Nanobody design against a PepSY domain-containing protein from Rhodospirillales

Target: MTGRILRCATLALCGALMALPAAGPARADDDDCRGGGISRAQAIQIARSLGMVRVQEVECDDDEWEVEGRDPAGREMEVEIDRRTGRVIEVERD

Starting nanobody, numbered sequentially along the chain: QVQLVESGGGLVQPGGSLRLSCAASGFTGTPVEMGWYRQAPGKQRELVARFYKGGYKIYADSVKGRFTISGDNAKNTVYLQMNSLKPEDTAVYYCNAELSRSRSSRRAREYWGQGTQVTVSS

The predicted pose of the binder on its target:
Amino acid sequence: MTGRILRCATLALCGALMALPAAGPARADDDDCRGGGISRAQAIQIARSLGMVRVQEVECDDDEWEVEGRDPAGREMEVEIDRRTGRVIEVERD
Amino acid sequence: QVQLVESGGGLVQPGGSLRLSCAASGFTGTPVEMGWYRQAPGKQRELVARFYKGGYKIYADSVKGRFTISGDNAKNTVYLQMNSLKPEDTAVYYCNAELSRSRSSRRAREYWGQGTQVTVSS
């Protein structure tokens, strides 16, 4: 049992498994939102501060975060946030 | 009529501190969001810090750990404590406020102050 083979097999088994969780975003369908500005986690917390108790979907569309979820009454709620400035552009409720 | 008045700017040496204040007047409610932005000559206005309804705060990466936003909701005032100031913090600092959204209006009404100059120079 050589250290090279064990480390290679360990990297292949554990390293490939580490690559499965990938360093990229949990949902990488919006490349336009990488880099500076308000992060996904911050957008979620902003939406929670506005009364969203259950976050269901977070998208970044160009220069805006769109956070969808439910308010305390269970109604659908959407918050649009300017990614660069952090300003809440719009709050929509059903 | 809503007015935002900034104060506390000035000239300070690198490593020094300043405290900016922004007093809001002329409205009947508590602002739902207040924040600080800055603009250096020839650059776009950029986020410094913002305070949200419910107490959440955000900071630009360049000021995190050095600047602290705080508010006094009873006085409709927001503060920016600026420590460990650097020459790159030199800018005009603007206060921004958004008033509560009405039940029939989904878009916020925002207001800006006139700005206060902060200069960090030896």
């Amino acid at each position: 049992m050589t250290g090279r083979i064990l480390r290679c097999a360990t990297l292949a088994l554990c390293g490939a498994l580490m690559a499965l969780p990938a360093a990229g975003p949990a949902r990488a369908d919006d490349d336009d939102c990488r880099g500076g500005g308000i992060s996904r986690a911050q957008a979620i917390q902003i939406a929670r501060s506005l009364g969203m108790v259950r976050v269901q979907e977070v998208e970044c569309d160009d220069d805006e975060w769109e956070v969808e979820g439910r308010d305390p009454a269970g109604r659908e709620m959407e918050v649009e946030i300017d990614r660069r400035t952090g300003r809440v552009i719009e709050v929509e409720r059903d | 009529q809503v007015q935002l008045v900034e104060s506390g700017g000035g000239l300070v040496q690198p490593g020094g501190s300043l405290r900016l204040s922004c007093a809001a007047s002329g409205f009947t409610g508590t602002p739902v969001e207040m924040g600080w932005y800055r603009q250096a000559p020839g650059k776009q206005r950029e986020l410094v810090a913002r305070f949200y309804k419910g107490g959440y705060k955000i900071y630009a990466d360049s000021v995190k750990g050095r600047f602290t936003i705080s508010g006094d909701n009873a006085k409709n005032t927001v503060y920016l404590q600026m420590n460990s100031l650097k020459p790159e913090d030199t800018a005009v600092y603007y206060c921004n406020a958004e008033l509560s959204r009405s039940r029939s209006s989904r878009r916020a009404r925002e207001y800006w102050g006139q700005g206060t100059q902060v200069t960090v120079s030896s």

All structures and binding outcomes here are predictions, with no affinity measurements behind them.

Trial 1. Lys53→Ile/Ile58→Thr/Arg101→Gly in the nanobody is predicted to be strongly deleterious. Originally, the CDR2 residues Lys53 and Ile58 meet Ser49 and Gln42 of the target's helix, while Arg101 in CDR3 touches target Val88 and Val91. The variant cannot be placed reliably, so the cause is unclear, and the starting design remains the incumbent.

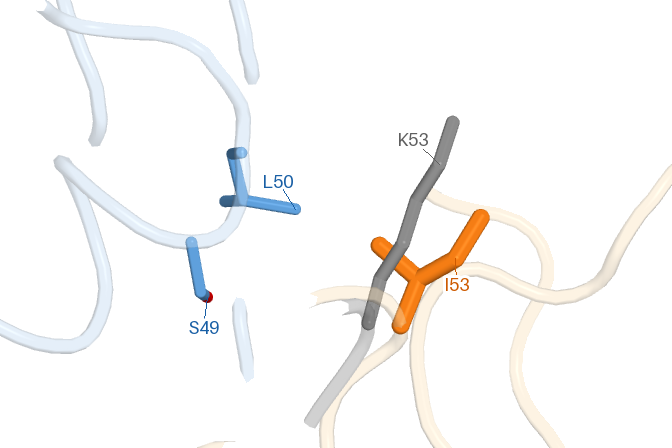
Lys53→Ile near Ser49 and Leu50, with the old side chain gray, the new one orange and target residues blue. Here and below, any dashes link polar atoms that lie close in one sampled model; some don't hold up in repeat predictions, and the text doesn't count them.

Trial 2. Gly54→Pro/Glu98→Tyr gives a large predicted loss and no trustworthy model of the complex. Tyrosine cannot reproduce the salt bridge from Glu98 in CDR3 to target Arg87, and proline restricts the CDR2 backbone beside target Ser49. Either could be responsible.

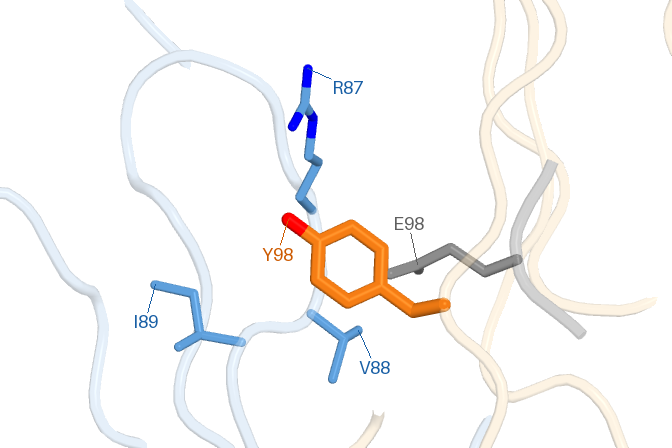
Glu98→Tyr with target Arg87, Val88 and Ile89.

Trial 3. Ser104→Thr/Arg106→Phe, both in CDR3, makes a better predicted binder, which becomes the incumbent. Arg106 pairs its backbone with target Val91 and lies against Glu92, whereas neither new residue holds a steady contact in this model. The contacts do not explain the gain.

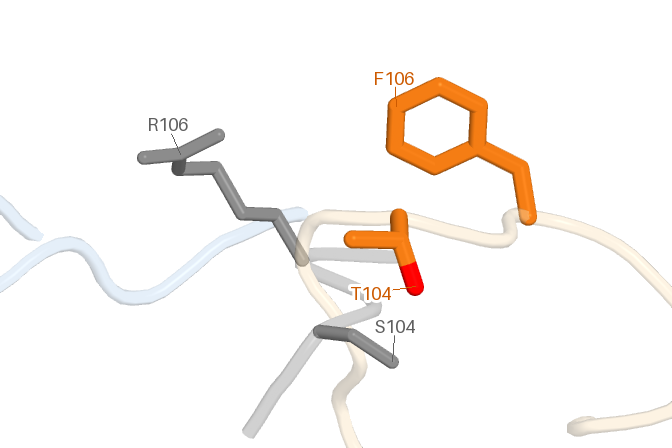
Arg106→Phe and Ser104→Thr, with the old binder overlaid on the new pose and no target residue near enough to draw.

Trial 4. Glu33→Ala/Ile58→Leu/Leu99→Ile brings a large predicted gain and is the new incumbent. Ile58 only grazes the target, but Leu58 sits against its Ile38 and Gln42. In CDR1, Ala33 gives up the glutamate's contacts with target Val88, while neighboring Val32 now meets Val88 and Leu50. Binder Arg50 gains a hydrogen bond to the target's Gly86 backbone, and position 99 stays out of contact. Improved nonpolar packing is a plausible cause, though no replacement is isolated.

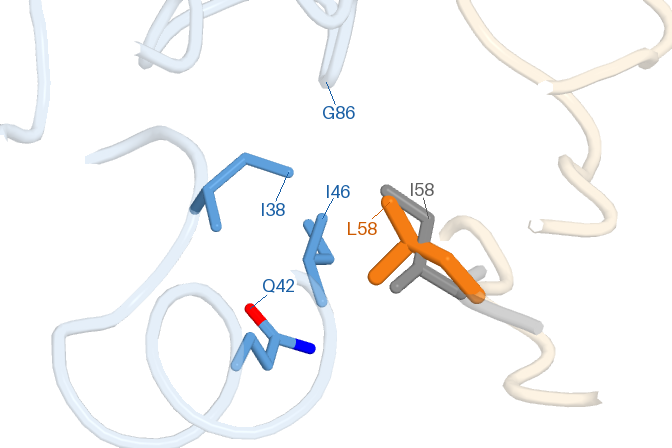
Ile58→Leu with target Ile38, Gln42, Ile46 and Gly86.

Trial 5. With Val32→Leu/Glu98→Leu, predicted affinity is much lower. The longer Leu32 only brushes target Leu50 and loses Val88. Leu98 still touches Val88, but lacks the carboxylate that pairs with target Arg87, and the hydrogen bond to the Val88 backbone also goes. Both changes may contribute.

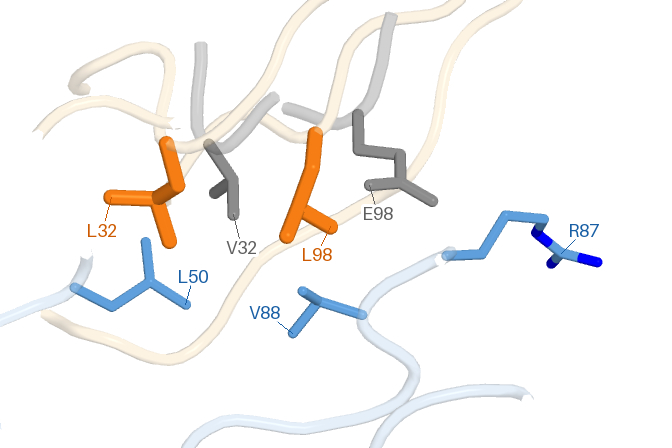
Glu98→Leu and Val32→Leu with target Leu50, Arg87 and Val88.

Trial 6. Lys53→Ile/Arg101→Pro/Arg109→Glu is predicted to be neutral, so the incumbent stays. The backbone hydrogen bond to target Ser49 passes from binder position 53 to Gly54, and CDR3 positions 101 and 109 have no steady contact before or after. Binder contacts from Val32 to Leu50 and from Glu98 to Arg87 lapse without evident net cost. Ile53 is tolerable here, so it is unlikely to explain trial 1 alone.

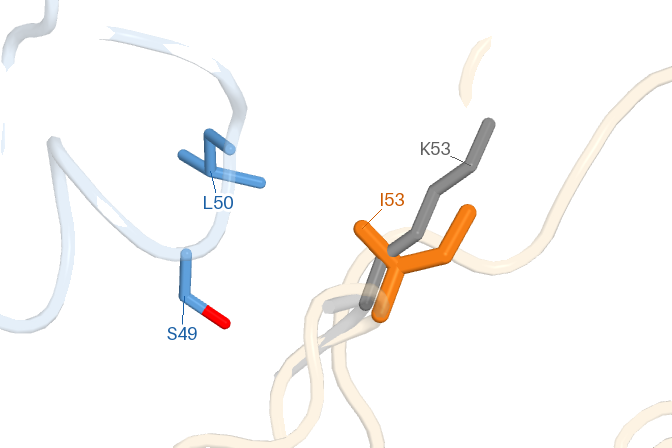
Lys53→Ile with target Ser49 and Leu50.

Trial 7. Tyr52→Thr/Leu58→Tyr in CDR2 is predicted to be very harmful, and the variant's placement is uncertain. Tyr52 spans target Ile46 and Val88 and hydrogen-bonds to the Gly86 backbone, a reach threonine probably lacks. Tyrosine may also be too bulky for Leu58's place beside target Ile38 and Gln42.

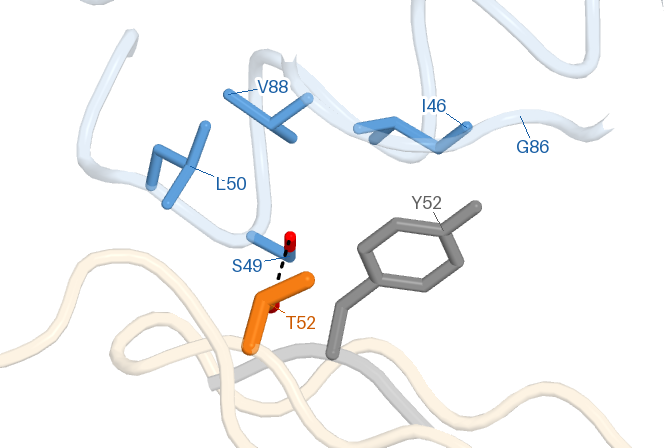
Tyr52→Thr with target Ile46, Gly86 and Val88.

Trial 8. Lys53→Pro/Arg103→Ser/Phe106→Tyr yields a much poorer predicted binder. Like Phe106 in the current incumbent, Tyr106 lies against target Val91 and pairs with its backbone. Ser103 adds a backbone hydrogen bond to target Arg93, and Pro53 touches Leu50. However, the bonds from binder positions 53, 55 and 56 to target Ser49 give way to bonding through Gly54, and Val32 loses Leu50. Proline may be reshaping CDR2 unfavorably.

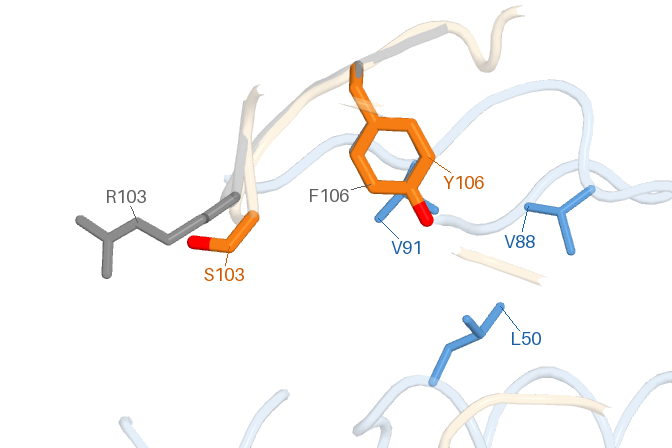
Phe106→Tyr and Arg103→Ser with target Leu50, Val88 and Val91.

Trial 9. Tyr52→Met/Gly55→Ala/Glu98→Asn is a large predicted loss, with no dependable pose to inspect. Methionine lacks the ring and hydroxyl of Tyr52, alanine constrains the backbone where Gly55 bonds to target Ser49, and asparagine has no charge to offer target Arg87. Their effects cannot be separated.

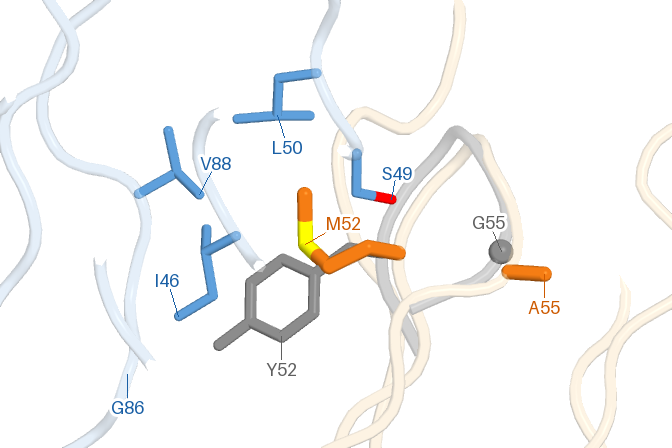
Tyr52→Met and Gly55→Ala, overlaid on the earlier pose, with target Ile46, Ser49 and Val88.

Trial 10. Glu98→Asp/Ser102→Arg is predicted to be beneficial and becomes the incumbent. Asp98 keeps the glutamate's salt bridge to target Arg87 and its hydrogen bond to the Val88 backbone, while position 102 in CDR3 stays out of steady contact. A shorter acid might hold these interactions with less flexibility, but the unchanged contacts do not show which replacement helps.

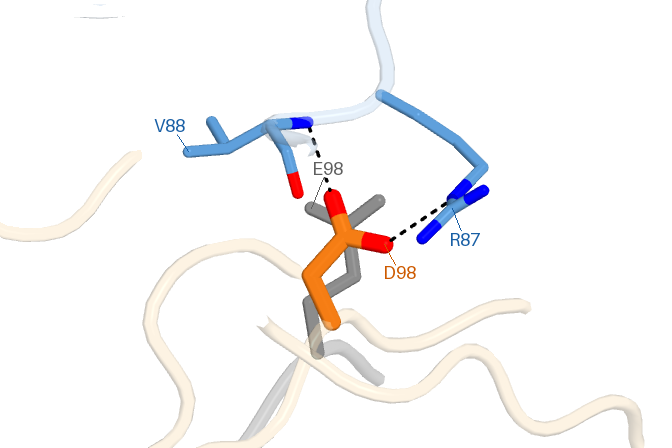
Glu98→Asp with target Arg87 and Val88.

Trial 11. Predicted affinity is lower with Asp98→Glu/Thr104→Ser. Both positions keep their contacts, including the backbone hydrogen bond that Thr104 now makes to target Arg93. Binder Ala108, however, loses its backbone pairing with target Ile89. This fits a preference for aspartate at 98, although Ser104 could also be the cause.

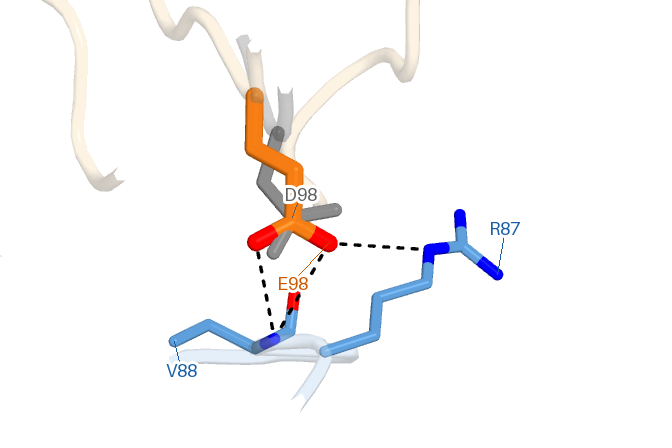
Asp98→Glu with target Arg87 and Val88.

Trial 12. Thr30→Ser/Lys53→Pro/Phe106→Tyr is predicted to be deleterious. Position 30 in CDR1 makes no steady contact either way, and Tyr106 preserves the contacts with target Val91. Pro53 again trades a hydrogen bond to target Ser49 for contact with Leu50. Since Pro53 and Tyr106 also occur together in trial 8, neither can be singled out.

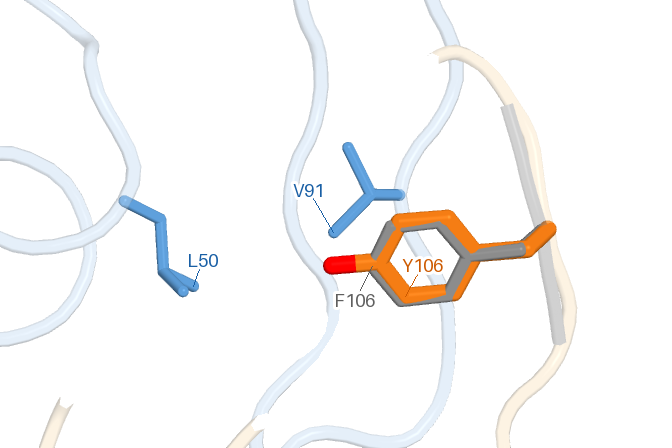
Phe106→Tyr with target Leu50 and Val91.

Trial 13. Arg50→Tyr/Phe106→Met lowers predicted affinity sharply. Tyr50 in CDR2 touches target Gly86 without making arginine's hydrogen bond. Met106 keeps the backbone pairing with target Val91, but lies against the acidic Glu90 and Glu92, which are likely poorer partners for a nonpolar side chain. Binder residues 104 and 105 also lose their bonds to target Arg93.

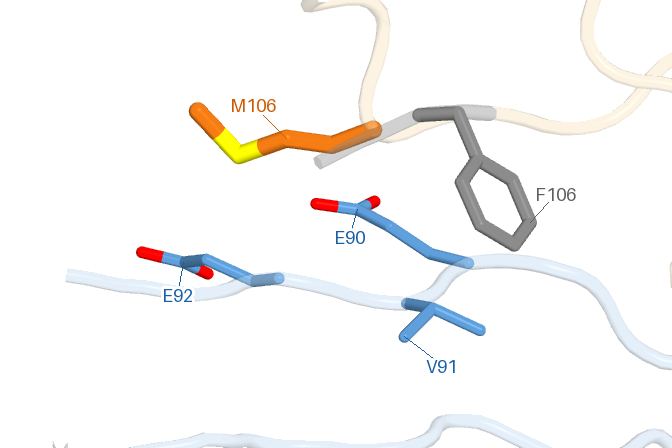
Phe106→Met with target Glu90, Val91 and Glu92.

Trial 14. Lys53→Ser/Asp98→Ile/Thr104→Ser makes a poorer predicted binder. Ile98 still touches target Arg87 and Val88 but forms neither the salt bridge nor the hydrogen bond, which may account for the loss. Binder Arg50 shifts its bond from Gly86 to Thr85 on the target, and framework Tyr37 loses its own bond to Thr85. Ser53 only grazes the helix, while Ser104 keeps its bond to target Arg93.

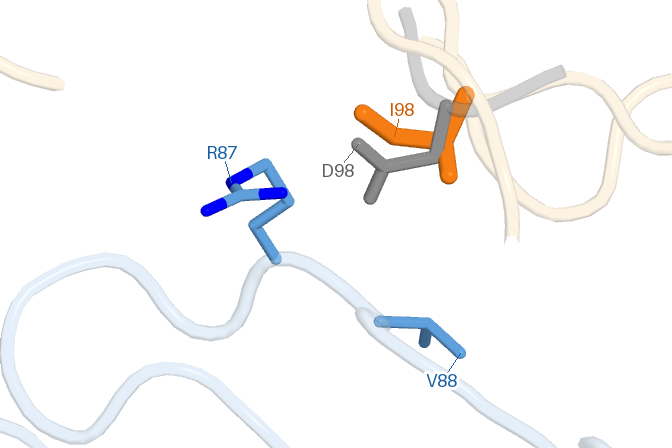
Asp98→Ile with target Arg87 and Val88.

Trial 15. Lys53→Trp/Tyr56→Gln/Thr104→Trp is predicted to be highly deleterious. Trp53 has no steady contact, and Gln56 stays against target Gln45 and Ile46, but binder positions 53, 55 and 56 all lose their bonds to Ser49. Trp104 adds contact with target Arg75 and Arg93, which apparently cannot offset the loosening of CDR2.

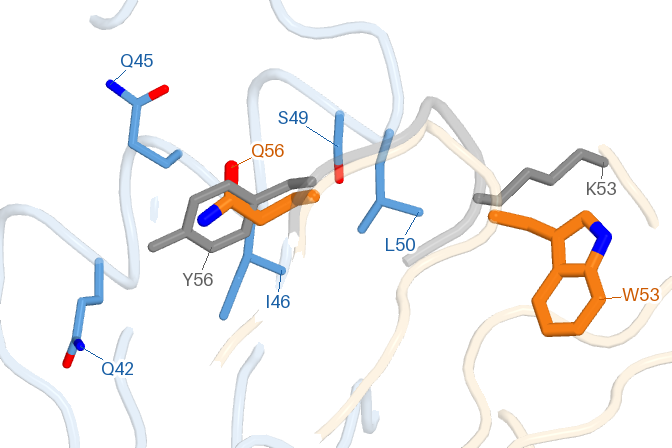
Tyr56→Gln and Lys53→Trp with target Gln45, Ile46, Ser49 and Leu50.

Trial 16. A large predicted loss follows Lys53→Ser/Asp98→Leu. Leu98 merely rests against target Arg87, giving up the salt bridge and the contacts with Val88. Gly54 takes over from position 53 in bonding to target Ser49, and binder Arg50 loses its bond to Gly86. The pattern again suggests that shape cannot substitute for charge at 98.

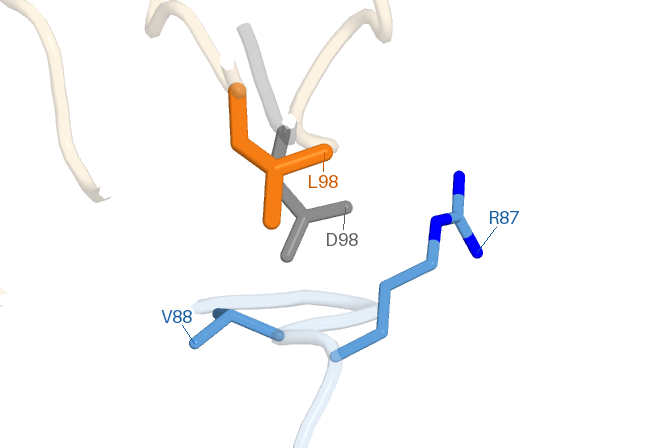
Asp98→Leu with target Arg87 and Val88.

Trial 17. Tyr52→His/Arg103→Asn is a much poorer predicted binder. His52 retains target Ile46 but reaches neither Val88 nor the Gly86 backbone, and binder Asp98 packs less against Val88. Position 103 only skims target Arg93 before and after, so the smaller ring at 52 is the likelier cause.

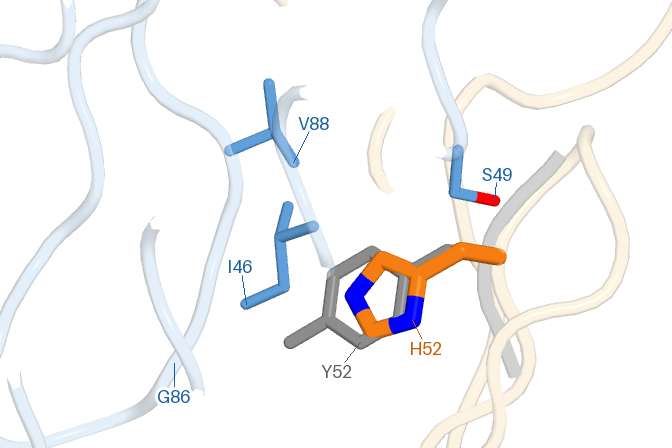
Tyr52→His with target Ile46, Gly86 and Val88.

Trial 18. Asp98→Ile/Ser105→Arg is predicted to be very harmful. Arg105 exchanges serine's hydrogen bond to the target's Arg93 backbone for salt bridges with Glu90 and Glu92. Ile98 again forfeits aspartate's polar contacts, while binder Tyr37 leaves target Thr85 and Arg50 switches to it from Gly86. The new charge pairs seem unable to compensate for disturbing this target loop.

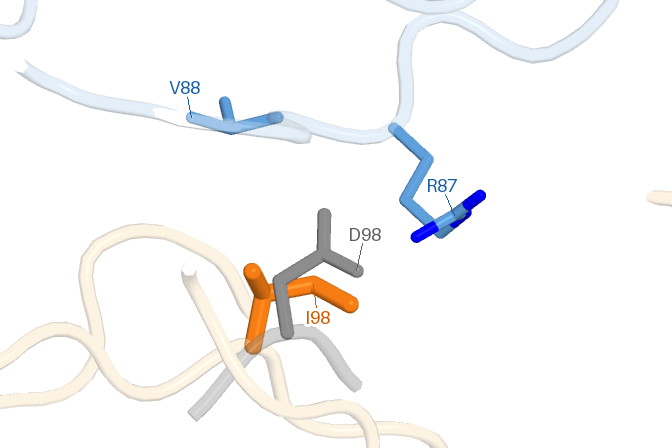
Asp98→Ile with target Arg87 and Val88.

Trial 19. With Tyr56→Leu/Leu58→Phe, predicted affinity is far lower. Leu56 stays against the target helix, and Phe58 extends leucine's contacts to target Gln45 and Ile46. Yet binder positions 55 and 56 lose their backbone bonds to target Ser49, suggesting that the added contact comes at the expense of CDR2's fit.

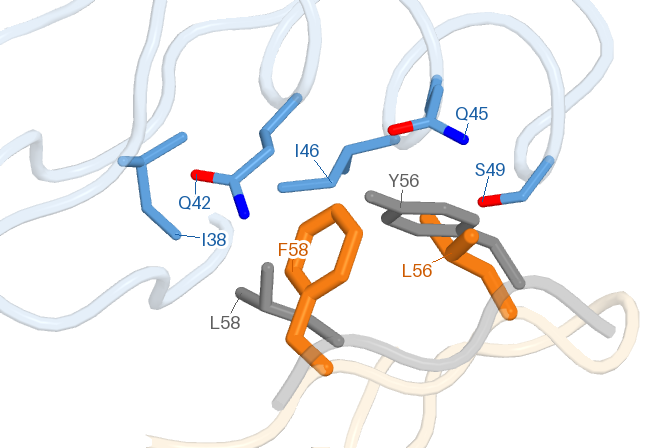
Tyr56→Leu and Leu58→Phe with target Ile38, Gln42, Gln45, Ile46 and Ser49.

The best design is the incumbent from trial 10, carrying Glu33→Ala/Ile58→Leu/Glu98→Asp/Leu99→Ile/Ser102→Arg/Ser104→Thr/Arg106→Phe. It is a far better predicted binder than the start, and its interface is modelled with confidence.

Final nanobody: QVQLVESGGGLVQPGGSLRLSCAASGFTGTPVAMGWYRQAPGKQRELVARFYKGGYKLYADSVKGRFTISGDNAKNTVYLQMNSLKPEDTAVYYCNADISRRRTSFRAREYWGQGTQVTVSS

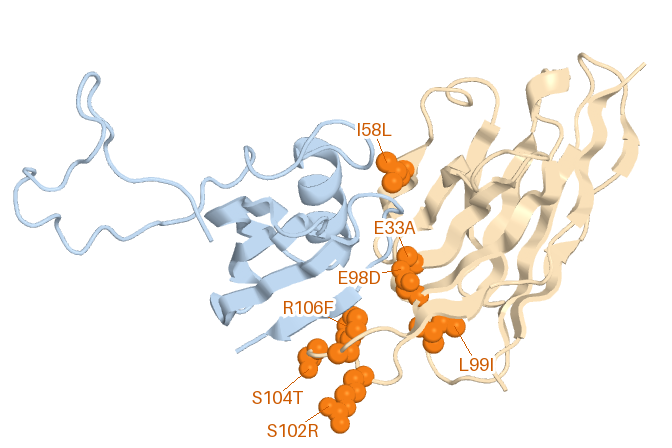
The final complex, with the target pale blue, the binder pale orange and side chains that differ from the start as orange spheres.

The predictions favor a binder that covers the target's helix, adjoining loop and strand, although combined replacements leave each preference an inference. Against the helix and nearby Ile38 and Val88, they favor modest nonpolar side chains at binder positions 32 and 58 (valine and leucine), tyrosines at 52 and 56, and a CDR2 backbone that bonds to Ser49.

At the target loop, the favored arrangement is an acid at binder position 98, probably best aspartate, joining Glu110 against Arg87. Binder Tyr37, Arg50 and Tyr52 supply hydrogen bonds to the backbone of target Thr85 and Gly86. Along the strand, CDR3 bonds to target Ile89, Val91 and Arg93, with binder Phe106 against Val91 and Arg107 paired with Glu90.

The predictions argue against removing the charge at 98, replacing Tyr52 or Tyr56, and placing an aromatic ring at 58 or proline at 53. Extra contacts are not favored when they come with the loss of existing backbone hydrogen bonds.